The target is a bacterial TlpA family protein disulfide reductase.

Target sequence: MSRAVRLPALLSQPWGINRLLGLKDVDGKPVKSSDFAGKVVILDFWATWCGPCRQEIPGFVELQKQYGKEGLVIVGVSLDDQGPKIVKPFMKKYEINYPIVMDDGKTADLFGGVEAIPTTFVIDREGKIAHKHVGYAPKNQFEKEIKALLK

Starting binder: MLTPEQKRELRRLLRIVQRLARDGYSMRAVREMQRMRRRYARRLGLPEDVIYEVAFAANDPELAREMEEVLR

Structure prediction before any mutation:
């Protein structure tokens, strides 16, 4: 009981980060669980053409730069159905300094709780969702939340 | 290079995307935009990348104004 809290019946995961396993980044490399182990994660579901999604990016770039060495990793899940050829030039233009993985047409729907974009989850070092934001949220809000979780 | 009819249809697309942005980007709206982009490209005989550029511009007021001038 005390050690088996995380394996619910029916094959579901209590937190969504493991549902990203097998998605590929913009270079075609699969996401692995070791990419997130022990990290505070900001998980952002977005698309390049989404205005409010774009408005969050400069703040995410700053947060990753400031807190990356303290154990923050930001991961963007792109809903750009035209694929990496659209996202890679965008990442260069916006100076995105964190991983972008590509949605496969179903993972955003199956993740749970993604009913609009942007939707952003703040996930603690144990892989538990601590906060959820739907729509634009300012950098200072994310910063407050991640600082409480970084140790 | 764009015909007057292609420009007219792309201006219509721009306004539709702007309206979807005001109503929020629900996943239903996201999927509709994806389908609409493909449909417009096929109907107008234009590459999907051209349709994408119009949709991308819709969500930035400065880019939208520039796009409207190009499409006049």

All structures and outcomes here come from computational predictions of the interface, not from measurements.

## Candidate 1

Problem: If the starting binder acquires G24P, R37M and F56Y, which way would binding move?

Solution: Sharply upward, by prediction. In the binder's loop, P24 packs on target A116 and V134, where glycine had no steady contact. Neighboring D23 now meets target P52 and G135 and hydrogen-bonds to the Y136 backbone, perhaps because proline stiffens the loop.

In helix 2, M37 trades a salt bridge with target D81 for packing on W49. In helix 3, Y56 keeps target R54 and exchanges T48 for F90. No single change can take the credit, and all three enter the parent sequence, our best design so far.

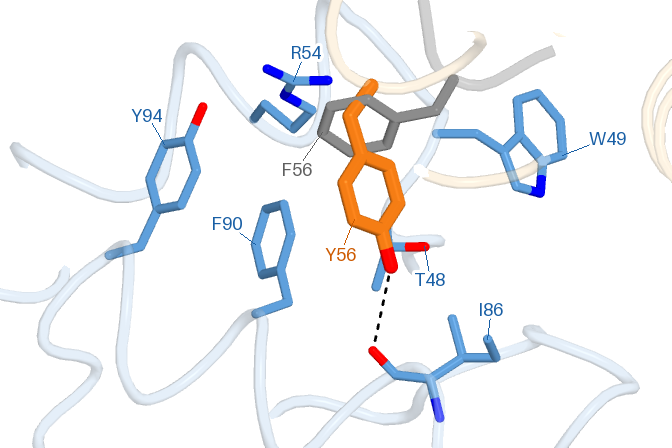
F56Y near target T48, R54 and F90, with the old side chain gray, the new one orange and target residues blue. Only one of the repeated predictions is pictured each time, with dashes for its possible hydrogen bonds; some don't hold up in repeat predictions, and the text doesn't count them.

## Candidate 2

Problem: How is binding affected by D23Y, Q34N and L63W?

Solution: Very negatively, the prediction says. Y23 loses all of aspartate's target contacts. N34 keeps glutamine's hydrogen bonds to target W49 and the L79 backbone but stops packing on W49, while position 63 makes no steady contact either way. Position 23 is the likeliest culprit, though it is not isolated. The parent sequence stays.

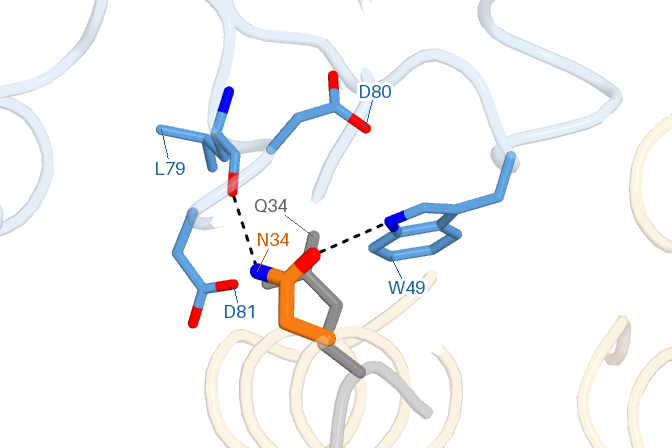
Q34N beside target W49, L79 and D81.

## Candidate 3

Problem: Does the N59Q variant enhance binding to the target?

Solution: Yes, it enhances predicted binding. Both amides, in helix 3, hydrogen-bond to the backbone of target W49 and G51. The gains appear nearby: binder E53 forms a salt bridge with target R54, and binder Y56 packs on G51. The longer side chain may let the helix settle more favorably. N59Q joins the parent sequence.

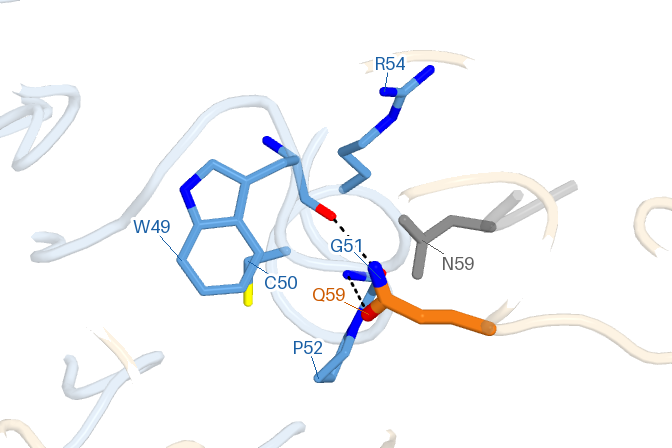
N59Q beside target W49 and G51.

## Candidate 4

Problem: Is binding preserved in the A55I variant?

Solution: No, predicted binding is reduced. Alanine has no steady target contact, and isoleucine only grazes target W49, while binder E53 loses its salt bridge to R54. The branched side chain may nudge helix 3 out of position. We keep A55.

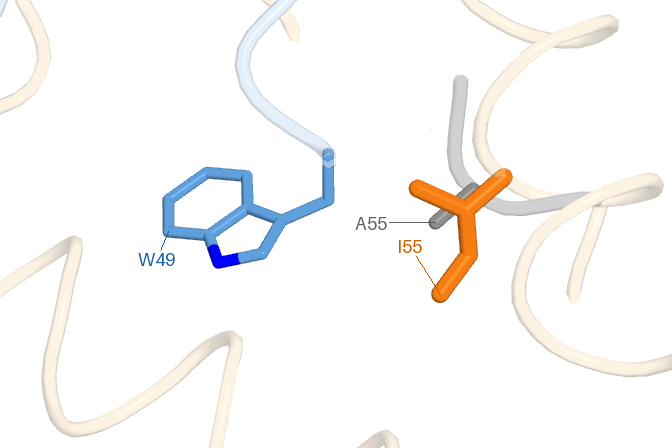
A55I near target W49.

## Candidate 5

Problem: Suppose the parent sequence acquires M33L. Where would binding go?

Solution: Probably nowhere; the prediction stays about flat. Methionine and leucine both pack on target W49 from helix 2, and similarly sized nonpolar side chains seem to suit its ring equally. With nothing gained, M33 stays.

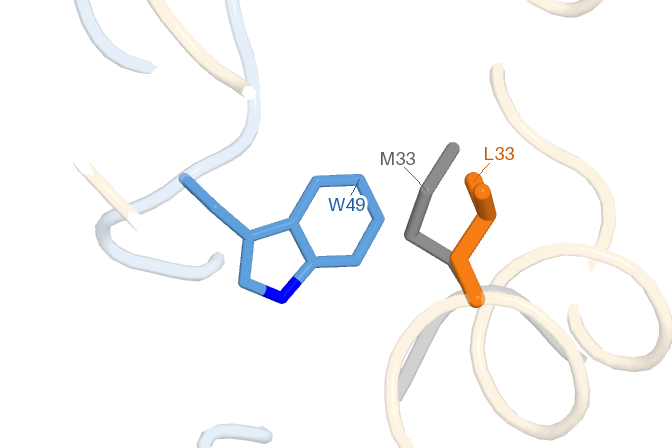
M33L beside target W49.

## Candidate 6

Problem: What does M33K do to binding?

Solution: It is predicted to weaken it greatly. Methionine rests on target W49, but with lysine the binder cannot be placed confidently, so there are no new contacts to interpret. Burying a charge in this nonpolar cluster is plausibly costly. The change is dropped.

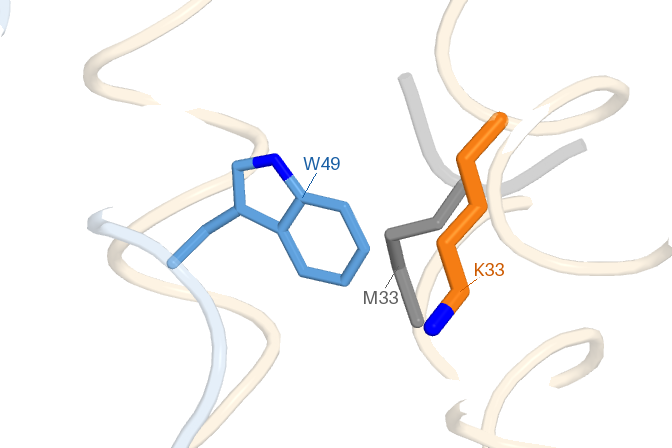
M33K with target W49.

## Candidate 7

Problem: Does R43K enhance binding?

Solution: No, computed binding is essentially unaltered. This helix 2 position has no steady target contact with either residue, and the positive charge is conserved. The parent sequence keeps R43.

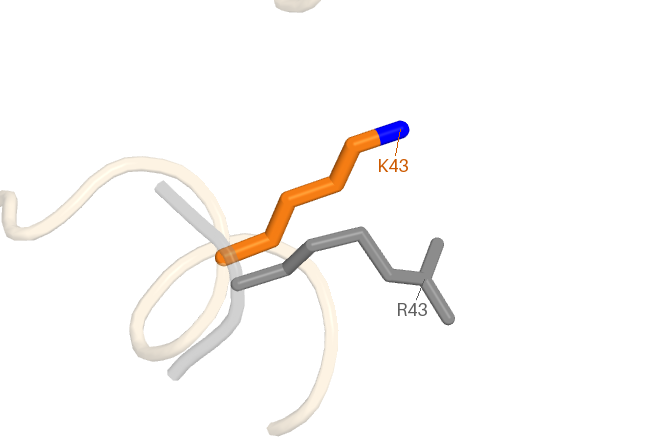
R43K, with no target residue close enough to draw.

## Candidate 8

Problem: Is binding preserved with R39E, R43K and A55I together?

Solution: No, it is predicted to fall. Positions 39 and 43 make no steady target contact before or after. I55 again brushes target W49, and the binder again loses its bridge to R54, along with packing on Q82 and G51. A55I was unfavorable alone and R43K neutral, so A55I could explain this, though R39E is untested alone. None is kept.

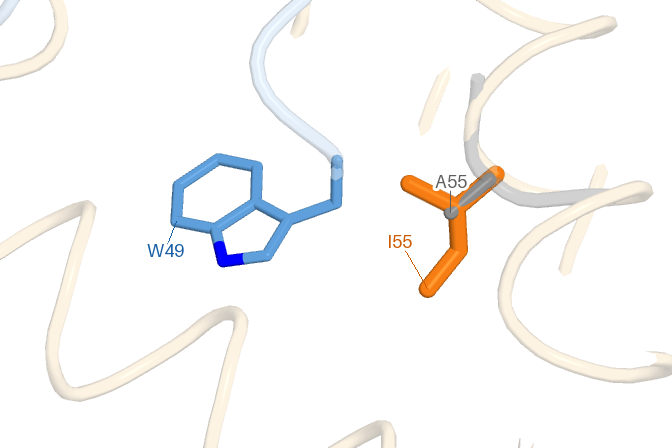
A55I near target W49.

## Candidate 9

Problem: If the parent sequence takes on R22H, R38K and Y56F, which way would binding move?

Solution: Downward, most likely. Loop position 22 only skims target P52 with either residue. K38 keeps the salt bridge to target D81 but loses arginine's packing on Q82, and F56 keeps target R54 but loses G51. These small losses may add up, though we cannot separate them. The parent sequence stands.

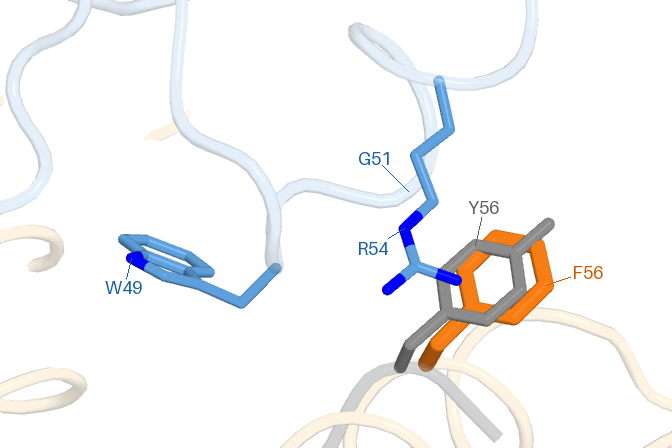
Y56F beside target G51 and R54.

## Candidate 10

Problem: How is binding affected by P24R?

Solution: Negatively, in the model. Arginine still packs on target A116, V134 and G135, but binder D23 loses its packing on P52 and G135 and its hydrogen bond to Y136. Proline's value may therefore lie in shaping the loop for its neighbor. P24 remains.

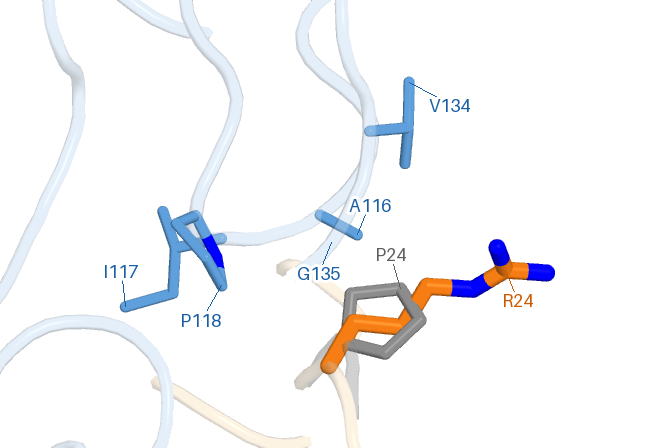
P24R beside target A116, V134 and G135.

## Candidate 11

Problem: Do Y25N, M27L and V30A together enhance binding?

Solution: No, predicted binding drops steeply, and no reliable bound arrangement emerges. In the parent sequence, Y25 covers target W49, C50 and P52, M27 lies on L79, E115 and A116, and V30 meets W49 and I117. Y25 and M27 also form backbone hydrogen bonds with target I117 and E115, respectively. Shrinking or reshaping all three side chains probably undermines this core, though the blame cannot be divided. All are discarded.

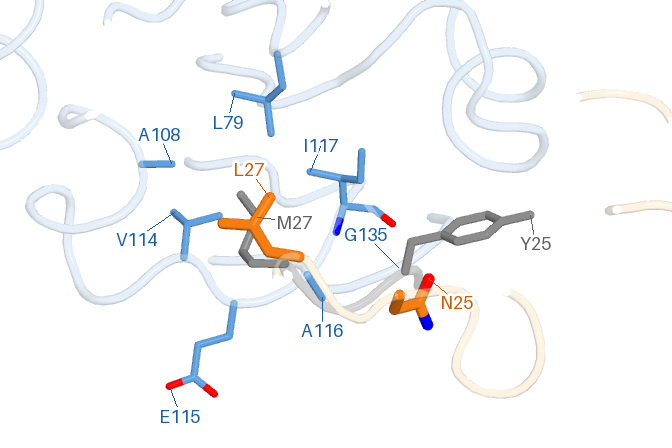
Y25N and M27L with target L79, E115, A116 and I117.

## Candidate 12

Problem: Does binding hold up with M33H, E48R and Y56A?

Solution: No, modelled binding is reduced. H33 still packs on target W49. In helix 3, R48 keeps target Q82 but forfeits glutamate's salt bridge to K85. A56 has a backbone hydrogen bond to target R54 but loses the ring's packing on G51 and R54, and binder E53 loses its bridge. Any of these changes may contribute, and none is carried forward.

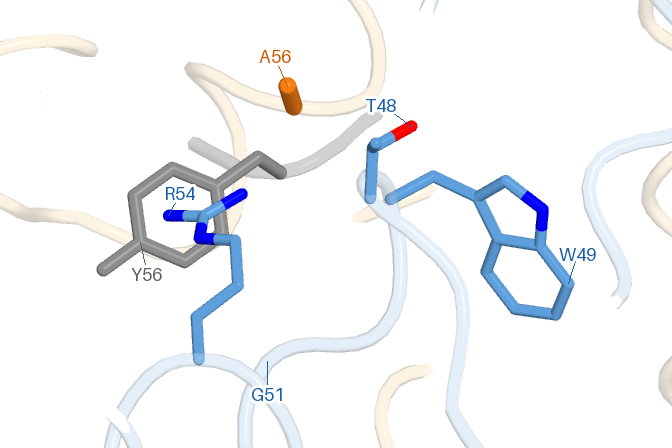
Y56A beside target G51 and R54.

## Candidate 13

Problem: Were the parent sequence to acquire D23T, P24D and M33F, where would binding go?

Solution: Far downward, by prediction. Neither T23 nor D24 holds a steady contact, so these positions release target P52, A116 and V134 through Y136. F33 still packs on target W49, although binder M37 no longer does. The detached loop is a plausible cause, but the bulkier F33 may share the blame. We keep the parent sequence.

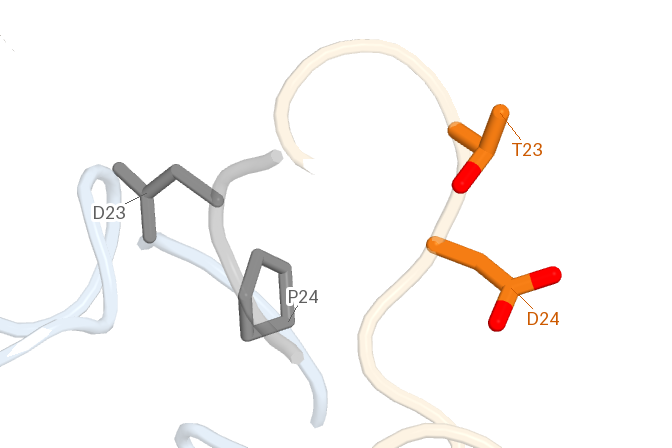
P24D and D23T, with the old binder laid onto the new pose and no target residue close enough to draw.

## Candidate 14

Problem: What happens to binding with P24F, Y25F and Y56D?

Solution: It is expected to suffer badly. F24 keeps only target A116, and binder D23 again loses its hydrogen bond to Y136. F25 retains tyrosine's contacts, suggesting that the ring does most of that work. D56 replaces ring packing with salt bridges to target R54 and K93, which do not rescue the combination. None is adopted.

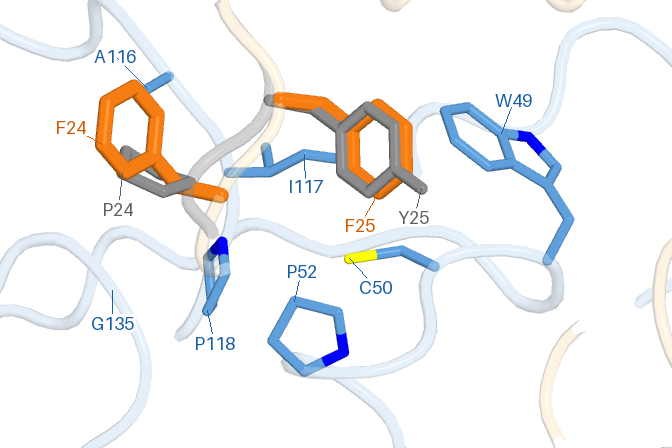
Y25F and P24F near target W49, C50, P52 and A116.

## Candidate 15

Problem: Does the Q34D variant enhance binding?

Solution: No, it greatly reduces predicted binding. Aspartate keeps the hydrogen bond to target W49 but loses packing on that ring and the bond to the L79 backbone. Unlike glutamine's amide, a carboxylate cannot donate a hydrogen bond, and it brings negative charge close to target D81. Both effects probably hurt, and Q34 stays.

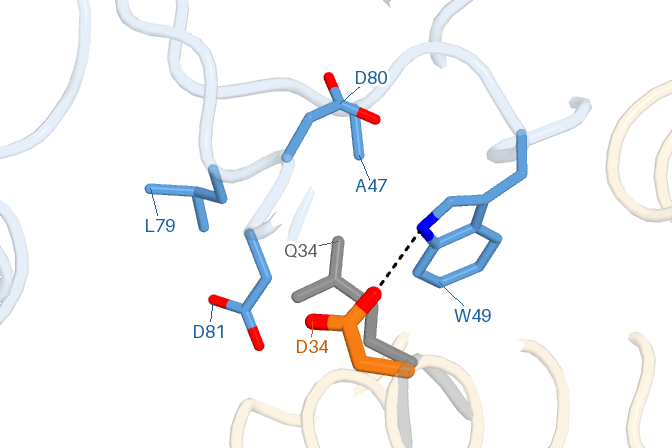
Q34D among target W49, L79 and D81.

## Candidate 16

Problem: Is binding preserved in the Q34E variant?

Solution: No, the predicted loss is large. Glutamate matches glutamine's length and still hydrogen-bonds to target W49, yet it loses the L79 bond and sits near both D80 and D81. With either acid faring poorly, charge and the missing donor explain the results better than reach does. Q34 is retained.

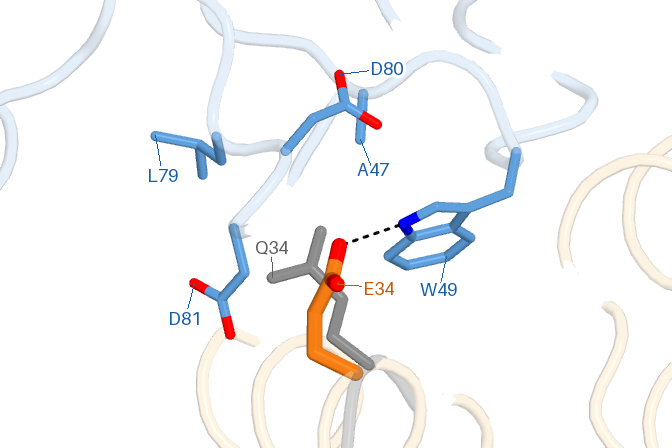
Q34E among target W49, L79, D80 and D81.

## Candidate 17

Problem: If the parent sequence acquires P24I, which way would binding move?

Solution: Downward, most likely. Isoleucine packs on target V134 and G135 but misses A116, and binder D23 loses the same contacts as with P24R. A nonpolar side chain is apparently no substitute for proline's backbone constraint. P24 stays.

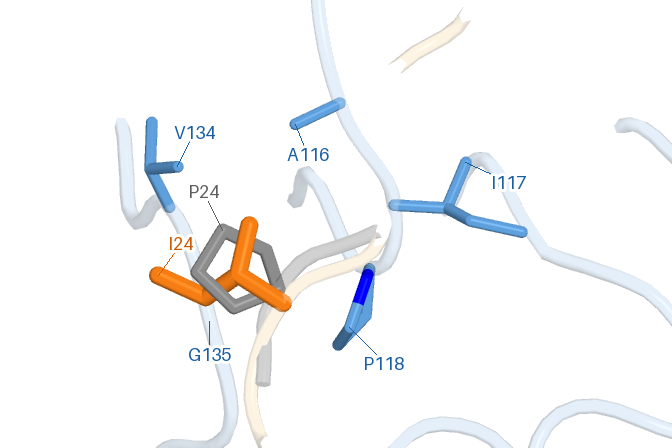
P24I near target A116, V134 and G135.

## What this target wants

The best design is candidate 3, carrying G24P, R37M, F56Y and N59Q. Its interface is confidently modelled, and it is predicted to bind far better than the start.

Final binder: MLTPEQKRELRRLLRIVQRLARDPYSMRAVREMQRMMRRYARRLGLPEDVIYEVAYAAQDPELAREMEEVLR

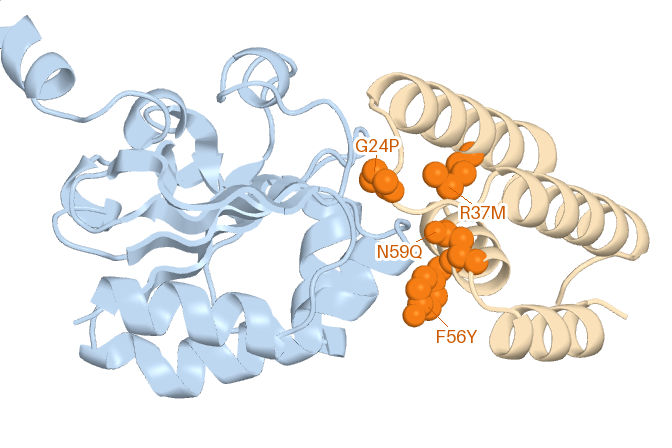
The final complex, with the target pale blue, the binder pale orange and side chains that differ from the start as orange spheres.

The predictions favor surrounding target W49 with aromatic or nonpolar side chains: binder Y25, V30, M33, M37 and Y52, with M27 nearby on L79. Leucine also serves at 33. In the loop, they favor P24 beside D23, which reaches the target's Y136 backbone.

They also favor neutral amides, with binder Q34 bonding to target W49 and L79, and Q59 to the W49 and G51 backbone. Binder Y56 supplies a ring against target G51 and R54, while R38, E48 and E53 complement the charges of target D81, K85 and R54, although these roles are not tested singly.

The changes to avoid, on these predictions, are an acid at 34, lysine at 33, a bulky isoleucine at 55, replacing the proline at 24, and paring down 25, 27 and 30 together.